The target was WD repeat-containing and planar cell polarity effector protein fritz homolog, from Euteleosteomorpha.

Target sequence, possibly a single domain of the protein: ALSGGQLGPGELLQQRLRCGQVDQALGILGAMEWSTMGTECYRALTSVTDYLLRLELDQTREAQLEAALGVFYVPPRPLSDSVVLEYRGPISKYARRFFHHLLRHQRFEKAFLLAVDIGARDLFMV

Starting nanobody (VHH), numbered sequentially along the chain: QVQLVESGGGLVQAEGSLRLSCLVSGDISSFLLMGWYRQAPGKQREFVARIIGDTGTAYADSVRGRFTISKDNSKKTLYLQMGSLQPEDTAVYYCRLGLGSAYWGQGTQVTVSS

Backbone model:
Amino acid sequence: ALSGGQLGPGELLQQRLRCGQVDQALGILGAMEWSTMGTECYRALTSVTDYLLRLELDQTREAQLEAALGVFYVPPRPLSDSVVLEYRGPISKYARRFFHHLLRHQRFEKAFLLAVDIGARDLFMV
Amino acid sequence: QVQLVESGGGLVQAEGSLRLSCLVSGDISSFLLMGWYRQAPGKQREFVARIIGDTGTAYADSVRGRFTISKDNSKKTLYLQMGSLQPEDTAVYYCRLGLGSAYWGQGTQVTVSS
């Protein structure tokens, strides 16, 4: 059993995702702390984004992908240098898959804005 | 095209309260990732609060416990309830939609007097 028999946030997130409860999974992801749970945050983020990227893109899934990636690209507190160095590369691969899905679905303005945000160097500022 | 319009700012005495609103209009795909930022004179724009979905809230340490972010999806409106205001909270407050840095409002001034 974990922590006195309770599920951790990463495990709960996976449970929500298996049940198709993406918005609830996103809520859990948004509340997780990268400074203490970096590996778990990364796994959670990639699980949600991979799940969504395997589905046909629509307006709901577009918003869900944007929200998931926002956890890393628009963090409430600056991510540490070590977290950024370790995870920026791998996470960018998911962001690029999202970009290509947007292009495939003719969401050109959104794709352009995403490309600008991913190219923004300063993840510690807006 | 997407527009964000903030309102609800003004002059308030210390320990007072204000509620800011951000009306989102235009062709938007979702209302899932939104946030509030602020910029005091001579300072860089700083994070205040953000919400993911309906429940994924996060706050800057300086406002935790005093500010509450929320939204009304039917009215396409984001809110910031600000309580126990202090002079240090004086700033122009901006709302933000999504990842795109181009989706910002024009700001609303909040001034807290002692």
């Amino acid at each position: 059993a974990l922590s006195g028999g309770q599920l951790g946030p990463g495990e709960l997130l996976q449970q929500r995702l298996r049940c198709g409860q993406v918005d609830q999974a996103l809520g859990i992801l948004g509340a997780m702390e990268w400074s203490t749970m970096g590996t778990e945050c990364y796994r959670a983020l990639t699980s949600v984004t991979d799940y969504l990227l395997r589905l046909e893109l629509d307006q709901t899934r577009e918003a869900q992908l944007e929200a998931a990636l926002g956890v890393f690209y628009v963090p409430p507190r600056p991510l540490s240098d070590s977290v950024v160095l370790e995870y920026r590369g791998p996470i960018s691969k998911y962001a690029r898959r999202f970009f290509h899905h947007l292009l495939r679905h003719q969401r050109f303005e959104k794709a352009f804005l995403l490309a600008v945000d991913i190219g923004a160097r300063d993840l510690f500022m807006v | 095209q997407v527009q964000l319009v903030e309102s609800g700012g003004g002059l308030v005495q210390a320990e007072g309260s204000l509620r800011l609103s951000c009306l989102v209009s235009g062709d938007i795909s979702s209302f899932l990732l939104m946030g509030w930022y602020r910029q005091a004179p001579g300072k860089q724009r700083e994070f205040v609060a953000r919400i993911i979905g309906d429940t994924g809230t996060a706050y800057a340490d300086s406002v935790r416990g005093r500010f509450t972010i929320s939204k009304d999806n039917s009215k396409k409106t984001l809110y910031l309830q600000m309580g126990s205001l202090q002079p240090e909270d004086t700033a122009v407050y901006y709302c933000r939609l999504g990842l795109g840095s181009a989706y910002w409002g024009q700001g609303t001034q909040v001034t807290v007097s002692s």

All structures and effects described here came from structure prediction rather than measurement, and real binding may differ.

## Round 1: S29H/R50L

The first round combined two replacements in the binder. S29, in CDR1, had rested against target Q59, while R50, in CDR2, had packed against target G30 and hydrogen-bonded to its backbone. After S29H/R50L, the interface was predicted to be far less stable than in the starting design, which remained the current lead. The variant could not be placed reliably on the target. Leucine cannot supply arginine's side-chain hydrogen bond, a plausible cause, although this round did not separate the two replacements.

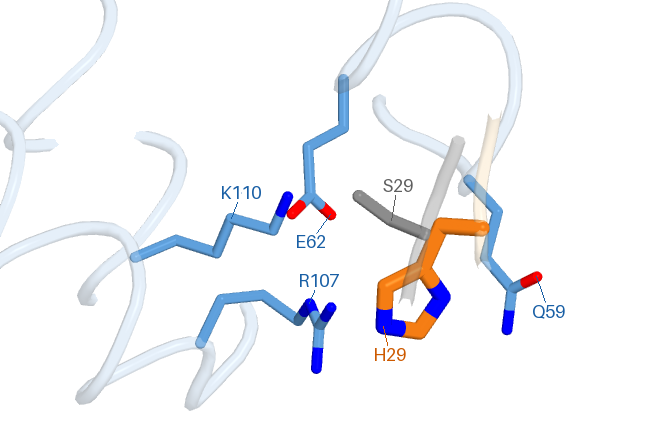
S29H is shown near target Q59, E62, R107 and K110, with the old side chain in gray, the new one in orange and target residues in blue. Dashes in these pictures mark polar contacts in a single prediction; the text counts only contacts that most of the models share.

## Round 2: G100V

Binder G100, in CDR3, had formed a backbone hydrogen bond with target D117. Carrying G100V, the nanobody was expected to bind less well than the current lead. The valine lay against target L113, L114 and D117, but the hydrogen bond disappeared, as did the contacts of binder S30 with target A63 and binder Y103 with target L113. A branched side chain may have restricted a loop that relied on glycine's flexibility.

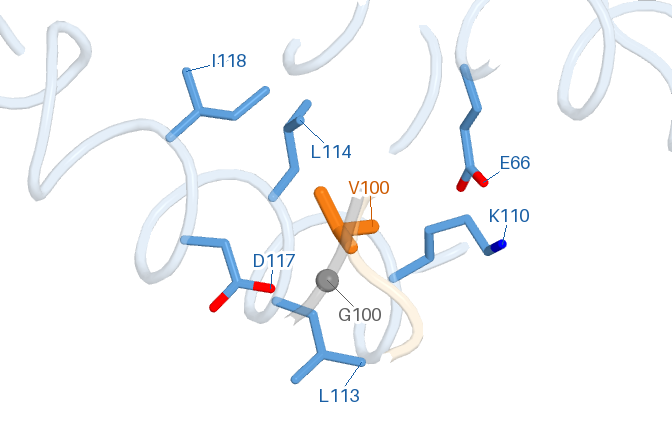
G100V is shown with target residues including L113, L114 and D117.

## Round 3: G56N

Binder G56, in CDR2, had only grazed target G27. The G56N variant was compared with the current lead, and its predicted binding was judged far worse. No dependable binding arrangement emerged. Despite its faint contact, the glycine may have mattered because it let the loop approach the target helix closely, or adopt a backbone shape that other residues disfavor.

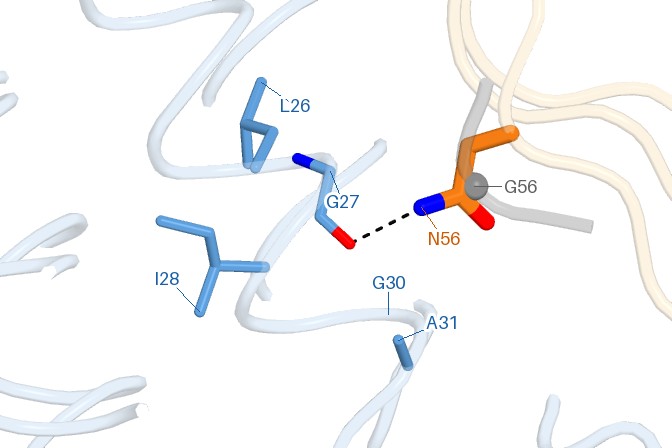
G56N is shown beside target L26, G27, I28, G30 and A31.

## Round 4: I52V

Binder I52, in CDR2, had packed against target L26. I52V, which shortened the side chain by one carbon, helped predicted binding, and the variant became the current lead. The valine met both L26 and G30 of the target, and binder L99 reached target L114. Binder R50 stopped packing against target G30 but kept its hydrogen bond, while binder S30 and Y103 lost their packing. The smaller hydrophobic group probably let CDR2 settle more snugly against the helix.

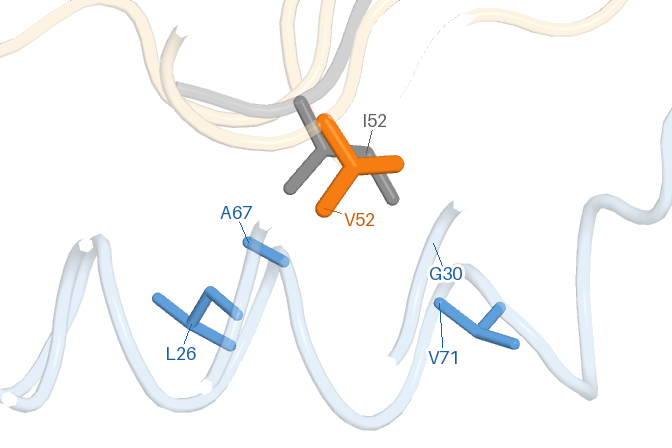
I52V is shown among target L26, G30, A67 and V71.

## Round 5: G56H/A102V

In the current lead, binder G56 lightly brushed target G27, G30 and A31, and binder A102, in CDR3, had no consistent contact. With G56H/A102V, predicted affinity was far lower, and the complex had no well-defined arrangement. Given the result for G56N, crowding by the histidine ring was the likelier explanation, although A102V was never examined alone.

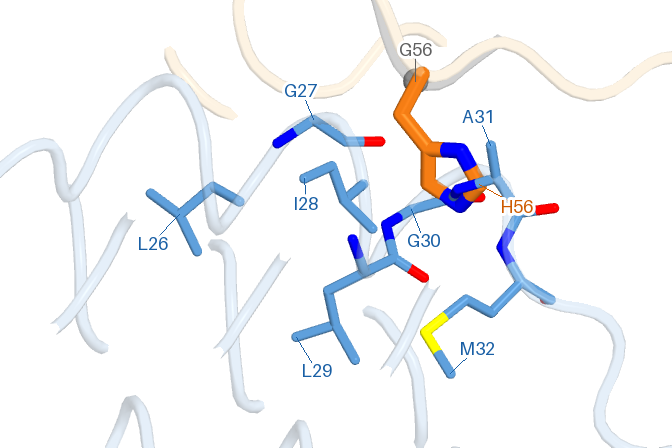
G56H is shown near target G27, G30 and A31, with the variant laid onto the earlier design's pose.

## Round 6: R50L

This round tried R50L alone. In the current lead, binder R50 hydrogen-bonded to the backbone of target G30 and lay against target P76. The modelled interface became far less stable, with no trustworthy placement of the nanobody. This replacement was therefore sufficient to account for a loss like that of round 1. Leucine offers a hydrophobic surface, but the site apparently required arginine's reach and its ability to donate a hydrogen bond.

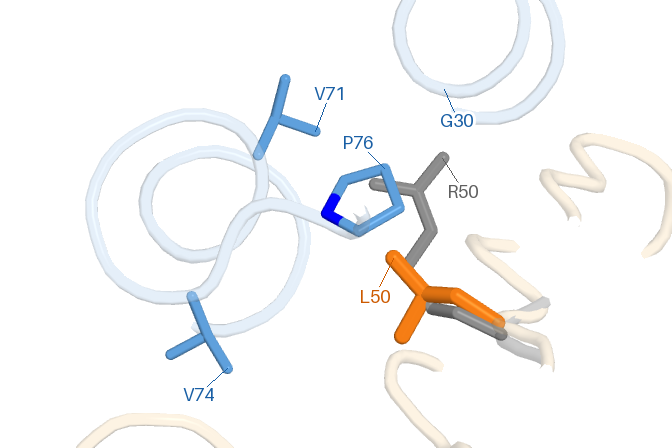
R50L is shown with target G30, V71, V74 and P76.

## Round 7: S30T/T55R

Binder S30, in CDR1, had made only slight contact with target A63, as had binder T55, in CDR2, with target G27. The nanobody carrying S30T/T55R underperformed the current lead in predicted binding. The threonine skimmed target Q59, T60 and A63, the arginine found no lasting partner, and binder L99 shifted from target L114 to D117. Neither new side chain made a firm interaction, but the contacts did not reveal which was responsible.

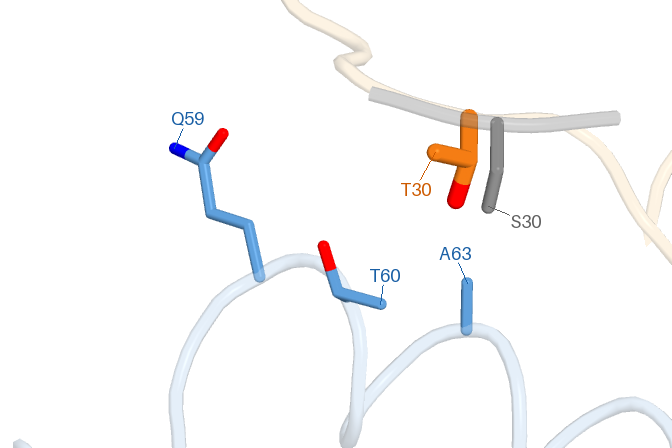
S30T is shown beside target Q59, T60 and A63.

## Round 8: G56K

G56K placed a long, positively charged side chain where the binder's glycine had brushed target G27, G30 and A31. Its computed binding was judged far worse than that of the current lead, and no reliable complex was obtained. Lysine's flexibility did not rescue the position, which suggested that a side chain could not simply bend out of the way.

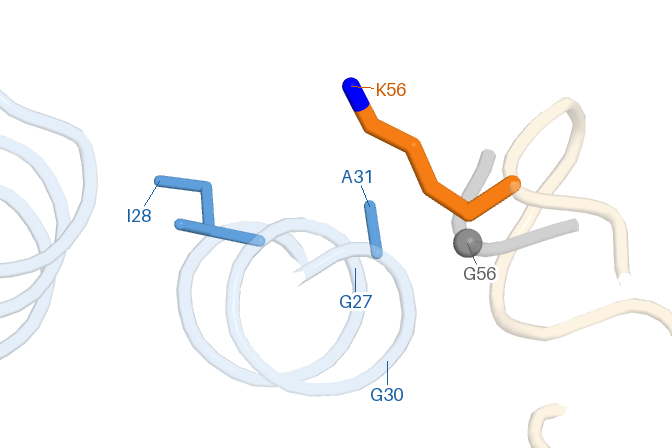
G56K is shown beside target G27, I28, G30 and A31.

## Round 9: R50T/V52I

Binder R50 had bonded to the backbone of target G30 and touched target P76, while binder V52 had packed against target L26 and G30. Replacing both hurt predicted binding severely and left the nanobody's position uncertain. V52I reversed the gain of round 4, but the starting design had accommodated isoleucine, so R50T was the more probable main cause. Threonine can form hydrogen bonds, yet was presumably too short to make this one.

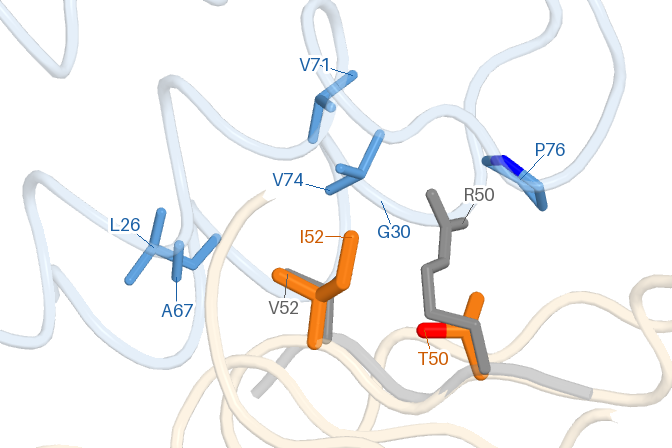
R50T/V52I is shown with target residues including L26, G30 and P76.

## Round 10: R96G/G100T

Both replacements lay in the binder's CDR3, where R96 had leaned on target V74 and G100 had bonded through its backbone to target D117. The expected affinity of R96G/G100T was lower than that of the current lead. G96 made no persistent contact, whereas T100 kept the hydrogen bond and added packing against target L113. The lost V74 contact could have been responsible, as could a branched residue at position 100, as in round 2.

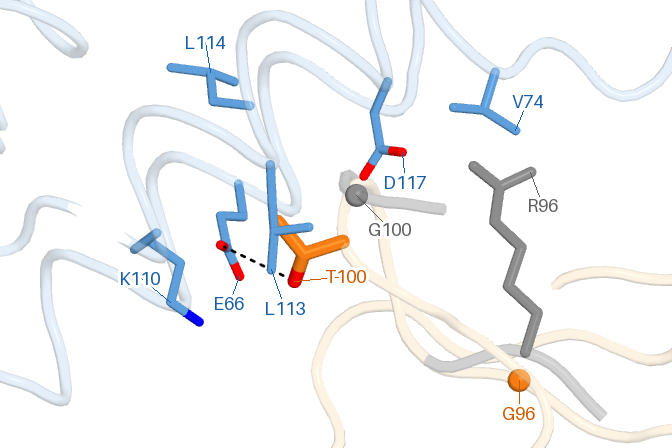
R96G/G100T is shown with target residues including V74, L113 and D117.

## Round 11: Y59W

Binder Y59, in CDR2, had lain just within reach of target R77. After Y59W, the predicted interface was about as stable as before, and the current lead was retained. The tryptophan made no steady contact; elsewhere, binder R50 regained packing on target G30 and binder L99 left target L114. The larger ring probably lay outside the binding surface.

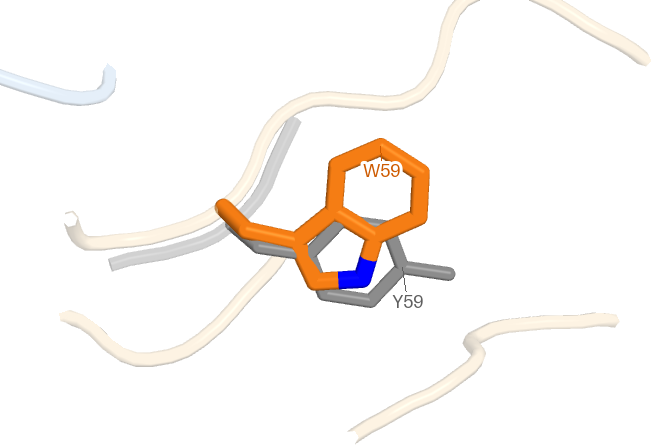
Y59W is shown with no target residue close enough to be drawn.

## Round 12: T55S

Binder T55 had made glancing contact with target G27. The nanobody carrying T55S roughly matched the current lead in predicted binding and was not carried forward. Serine preserved the same faint contact, which implied that threonine's methyl group contributed little.

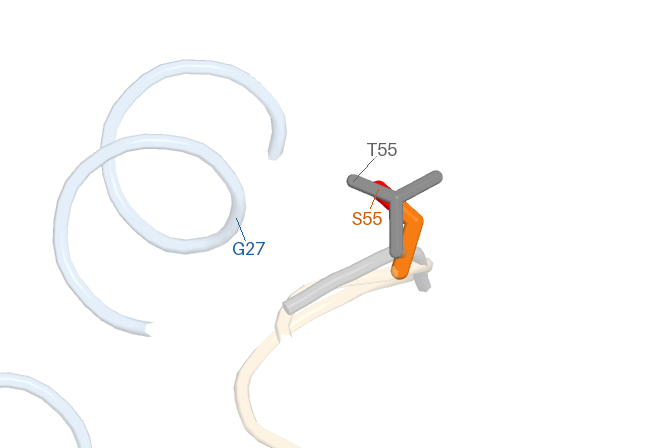
T55S is shown beside target G27.

## Round 13: D27S

Binder D27, in CDR1, had only skirted target Q59. The computed binding of D27S was judged about equivalent, so the current lead stood. The serine made no regular contact, and binder R50 and L99 shifted as in round 11. The negative charge seemed dispensable at this edge of the interface.

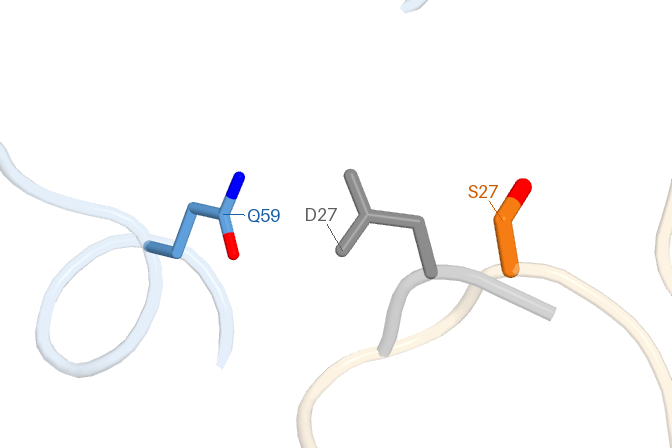
D27S is shown near target Q59.

## Round 14: L33G

Binder L33, in CDR1, had packed against target A67. L33G hurt predicted binding greatly, and no convincing placement was found. Alanine's small side chain leaves room for a larger hydrophobic partner, so removing the leucine probably opened a cavity over the target helix. Glycine may also have loosened the binder's own structure.

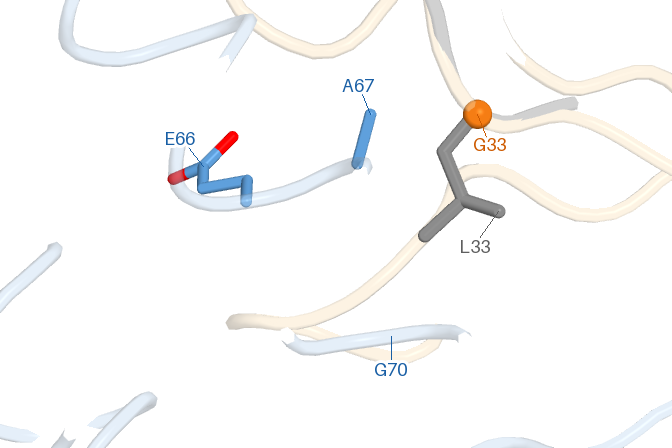
L33G is shown with target E66, A67 and G70.

## Round 15: G56E

G56E introduced a negative charge at the binder glycine adjoining target G27, G30 and A31. Predicted affinity was far lower than that of the current lead, with no settled binding orientation. Neutral, positive and negative side chains had now fared alike here, pointing to a constraint of space or backbone geometry rather than charge.

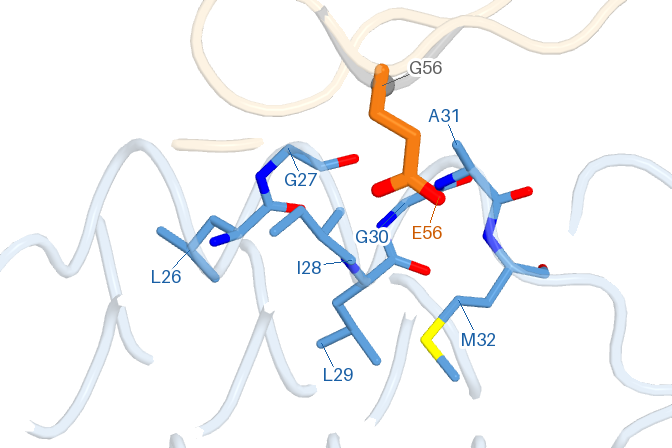
G56E is shown near target G27, G30 and A31, with the variant laid onto the earlier design's pose.

## Round 16: D54E

Binder D54, in CDR2, had no sustained contact with the target. After D54E, the modelled interface was about as stable as before, and the replacement was not kept. The longer glutamate also found no partner, probably because it faced solvent. Binder L99 again lost target L114, a contact that appeared to matter little by itself.

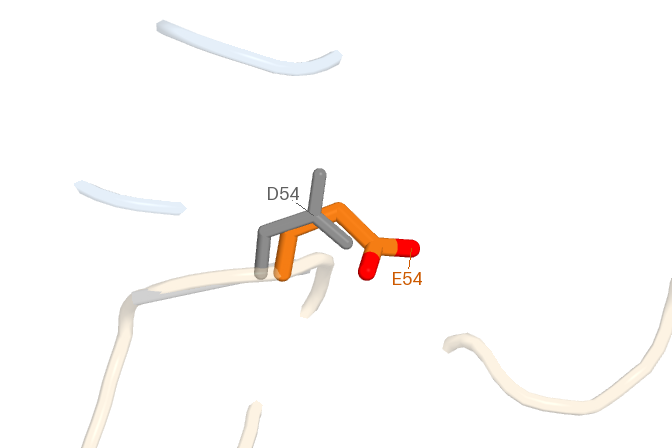
D54E is shown with no target residue near enough to be drawn.

## Round 17: L99N

Binder L99, in CDR3, had nestled against target E66 and L114. Carrying L99N, the nanobody fell far short of the current lead in predicted binding and could not be positioned with confidence. Asparagine is similar in size to leucine but polar, so the site likely needed a hydrophobic group, even though that group's exact partners varied between designs.

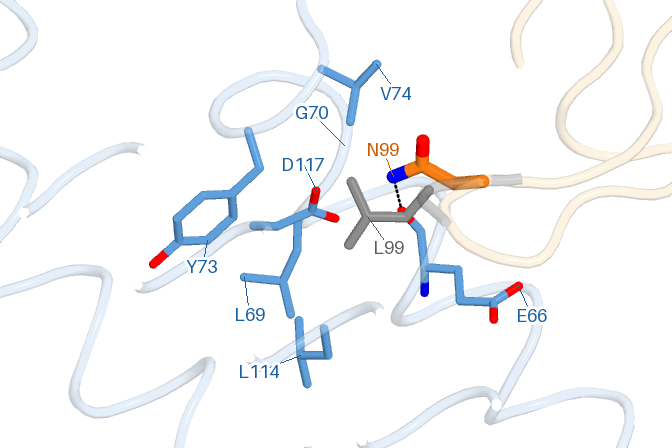
L99N is shown among target residues including E66, L69, G70 and L114.

## Round 18: S30D/L32Y

In the binder's CDR1, S30 had grazed target A63, and L32 had packed against target A63 and Q64. The predicted binding of S30D/L32Y was judged better, and this variant, which retained I52V, became the current lead. Binder D30 packed against and hydrogen-bonded to target T60. Binder Y32 hydrogen-bonded to target D23 and Q64 and packed against these as well as L26, T60 and A63. Binder R96 and L99 lost their contacts with target V74 and L114, respectively. Tyrosine's broad ring and hydroxyl plausibly suited this partly polar patch, and aspartate is a good acceptor for a threonine hydroxyl, but neither replacement was isolated.

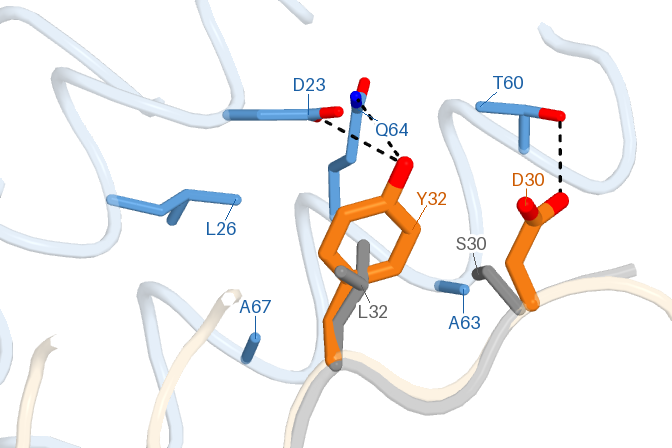
S30D/L32Y is shown with target residues including D23, L26, T60, A63 and Q64.

## Round 19: G53A

Binder G53, in CDR2, had made no stable contact with the target. G53A helped predicted binding, and the variant became the current lead. The added methyl group packed against target L26, which binder V52 and Y32 also touched. It probably filled a small hydrophobic gap and may have stiffened the loop.

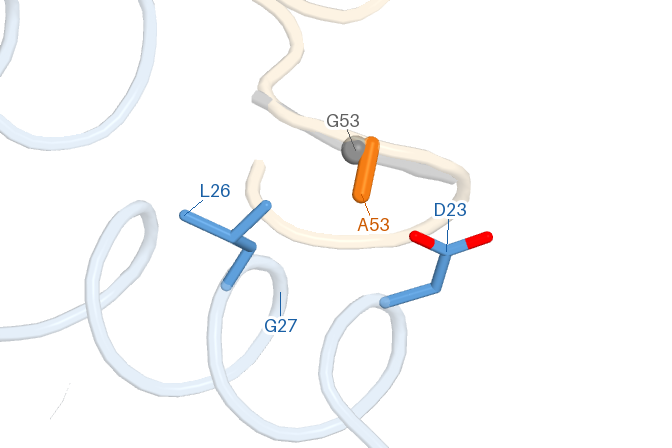
G53A is shown beside target D23, L26 and G27.

## The final design and the target's preferences

The best design overall carried S30D/L32Y/I52V/G53A. Its interface was modelled with confidence, and it was predicted to bind far better than the starting nanobody.

Final sequence: QVQLVESGGGLVQAEGSLRLSCLVSGDISDFYLMGWYRQAPGKQREFVARIVADTGTAYADSVRGRFTISKDNSKKTLYLQMGSLQPEDTAVYYCRLGLGSAYWGQGTQVTVSS

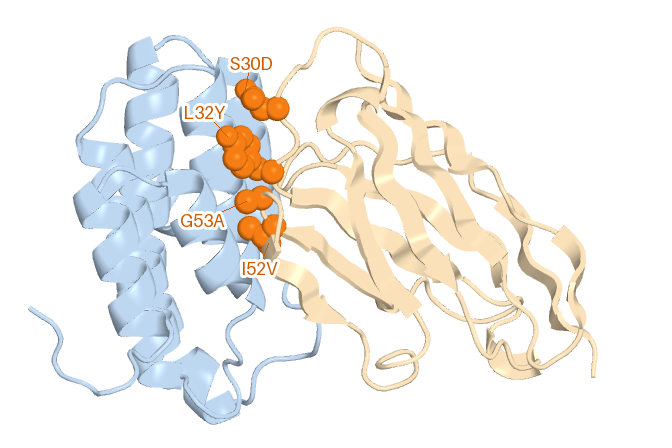
The whole final complex is shown with the target in pale blue, the binder in pale orange and the side chains that differ from the start as orange spheres.

The predictions favored a close fit around target L26, with small hydrophobic residues at binder positions 52 and 53, valine and alanine. Beside them, they favored the pairing of binder Y32 and D30, which hydrogen-bonded to target D23, Q64 and T60. They also favored keeping binder R50 for its bond to the backbone of target G30, L33 over target A67, and a hydrophobic L99, which finally lay against target E66 and G70.

Binder G100, bonded to target D117, and R96, against target V74, also appeared worth preserving, although R96 was only changed in combination. Binder F47 and A58 against target P76, and S101 bonded to target K110, contributed to the final interface but were never varied. The replacements Y59W, T55S, D27S and D54E made little predicted difference.

The changes to avoid, according to the predictions, were adding a side chain at binder G56, shortening R50, stripping L33 of its side chain, making L99 polar and, less severely, placing a branched residue at G100.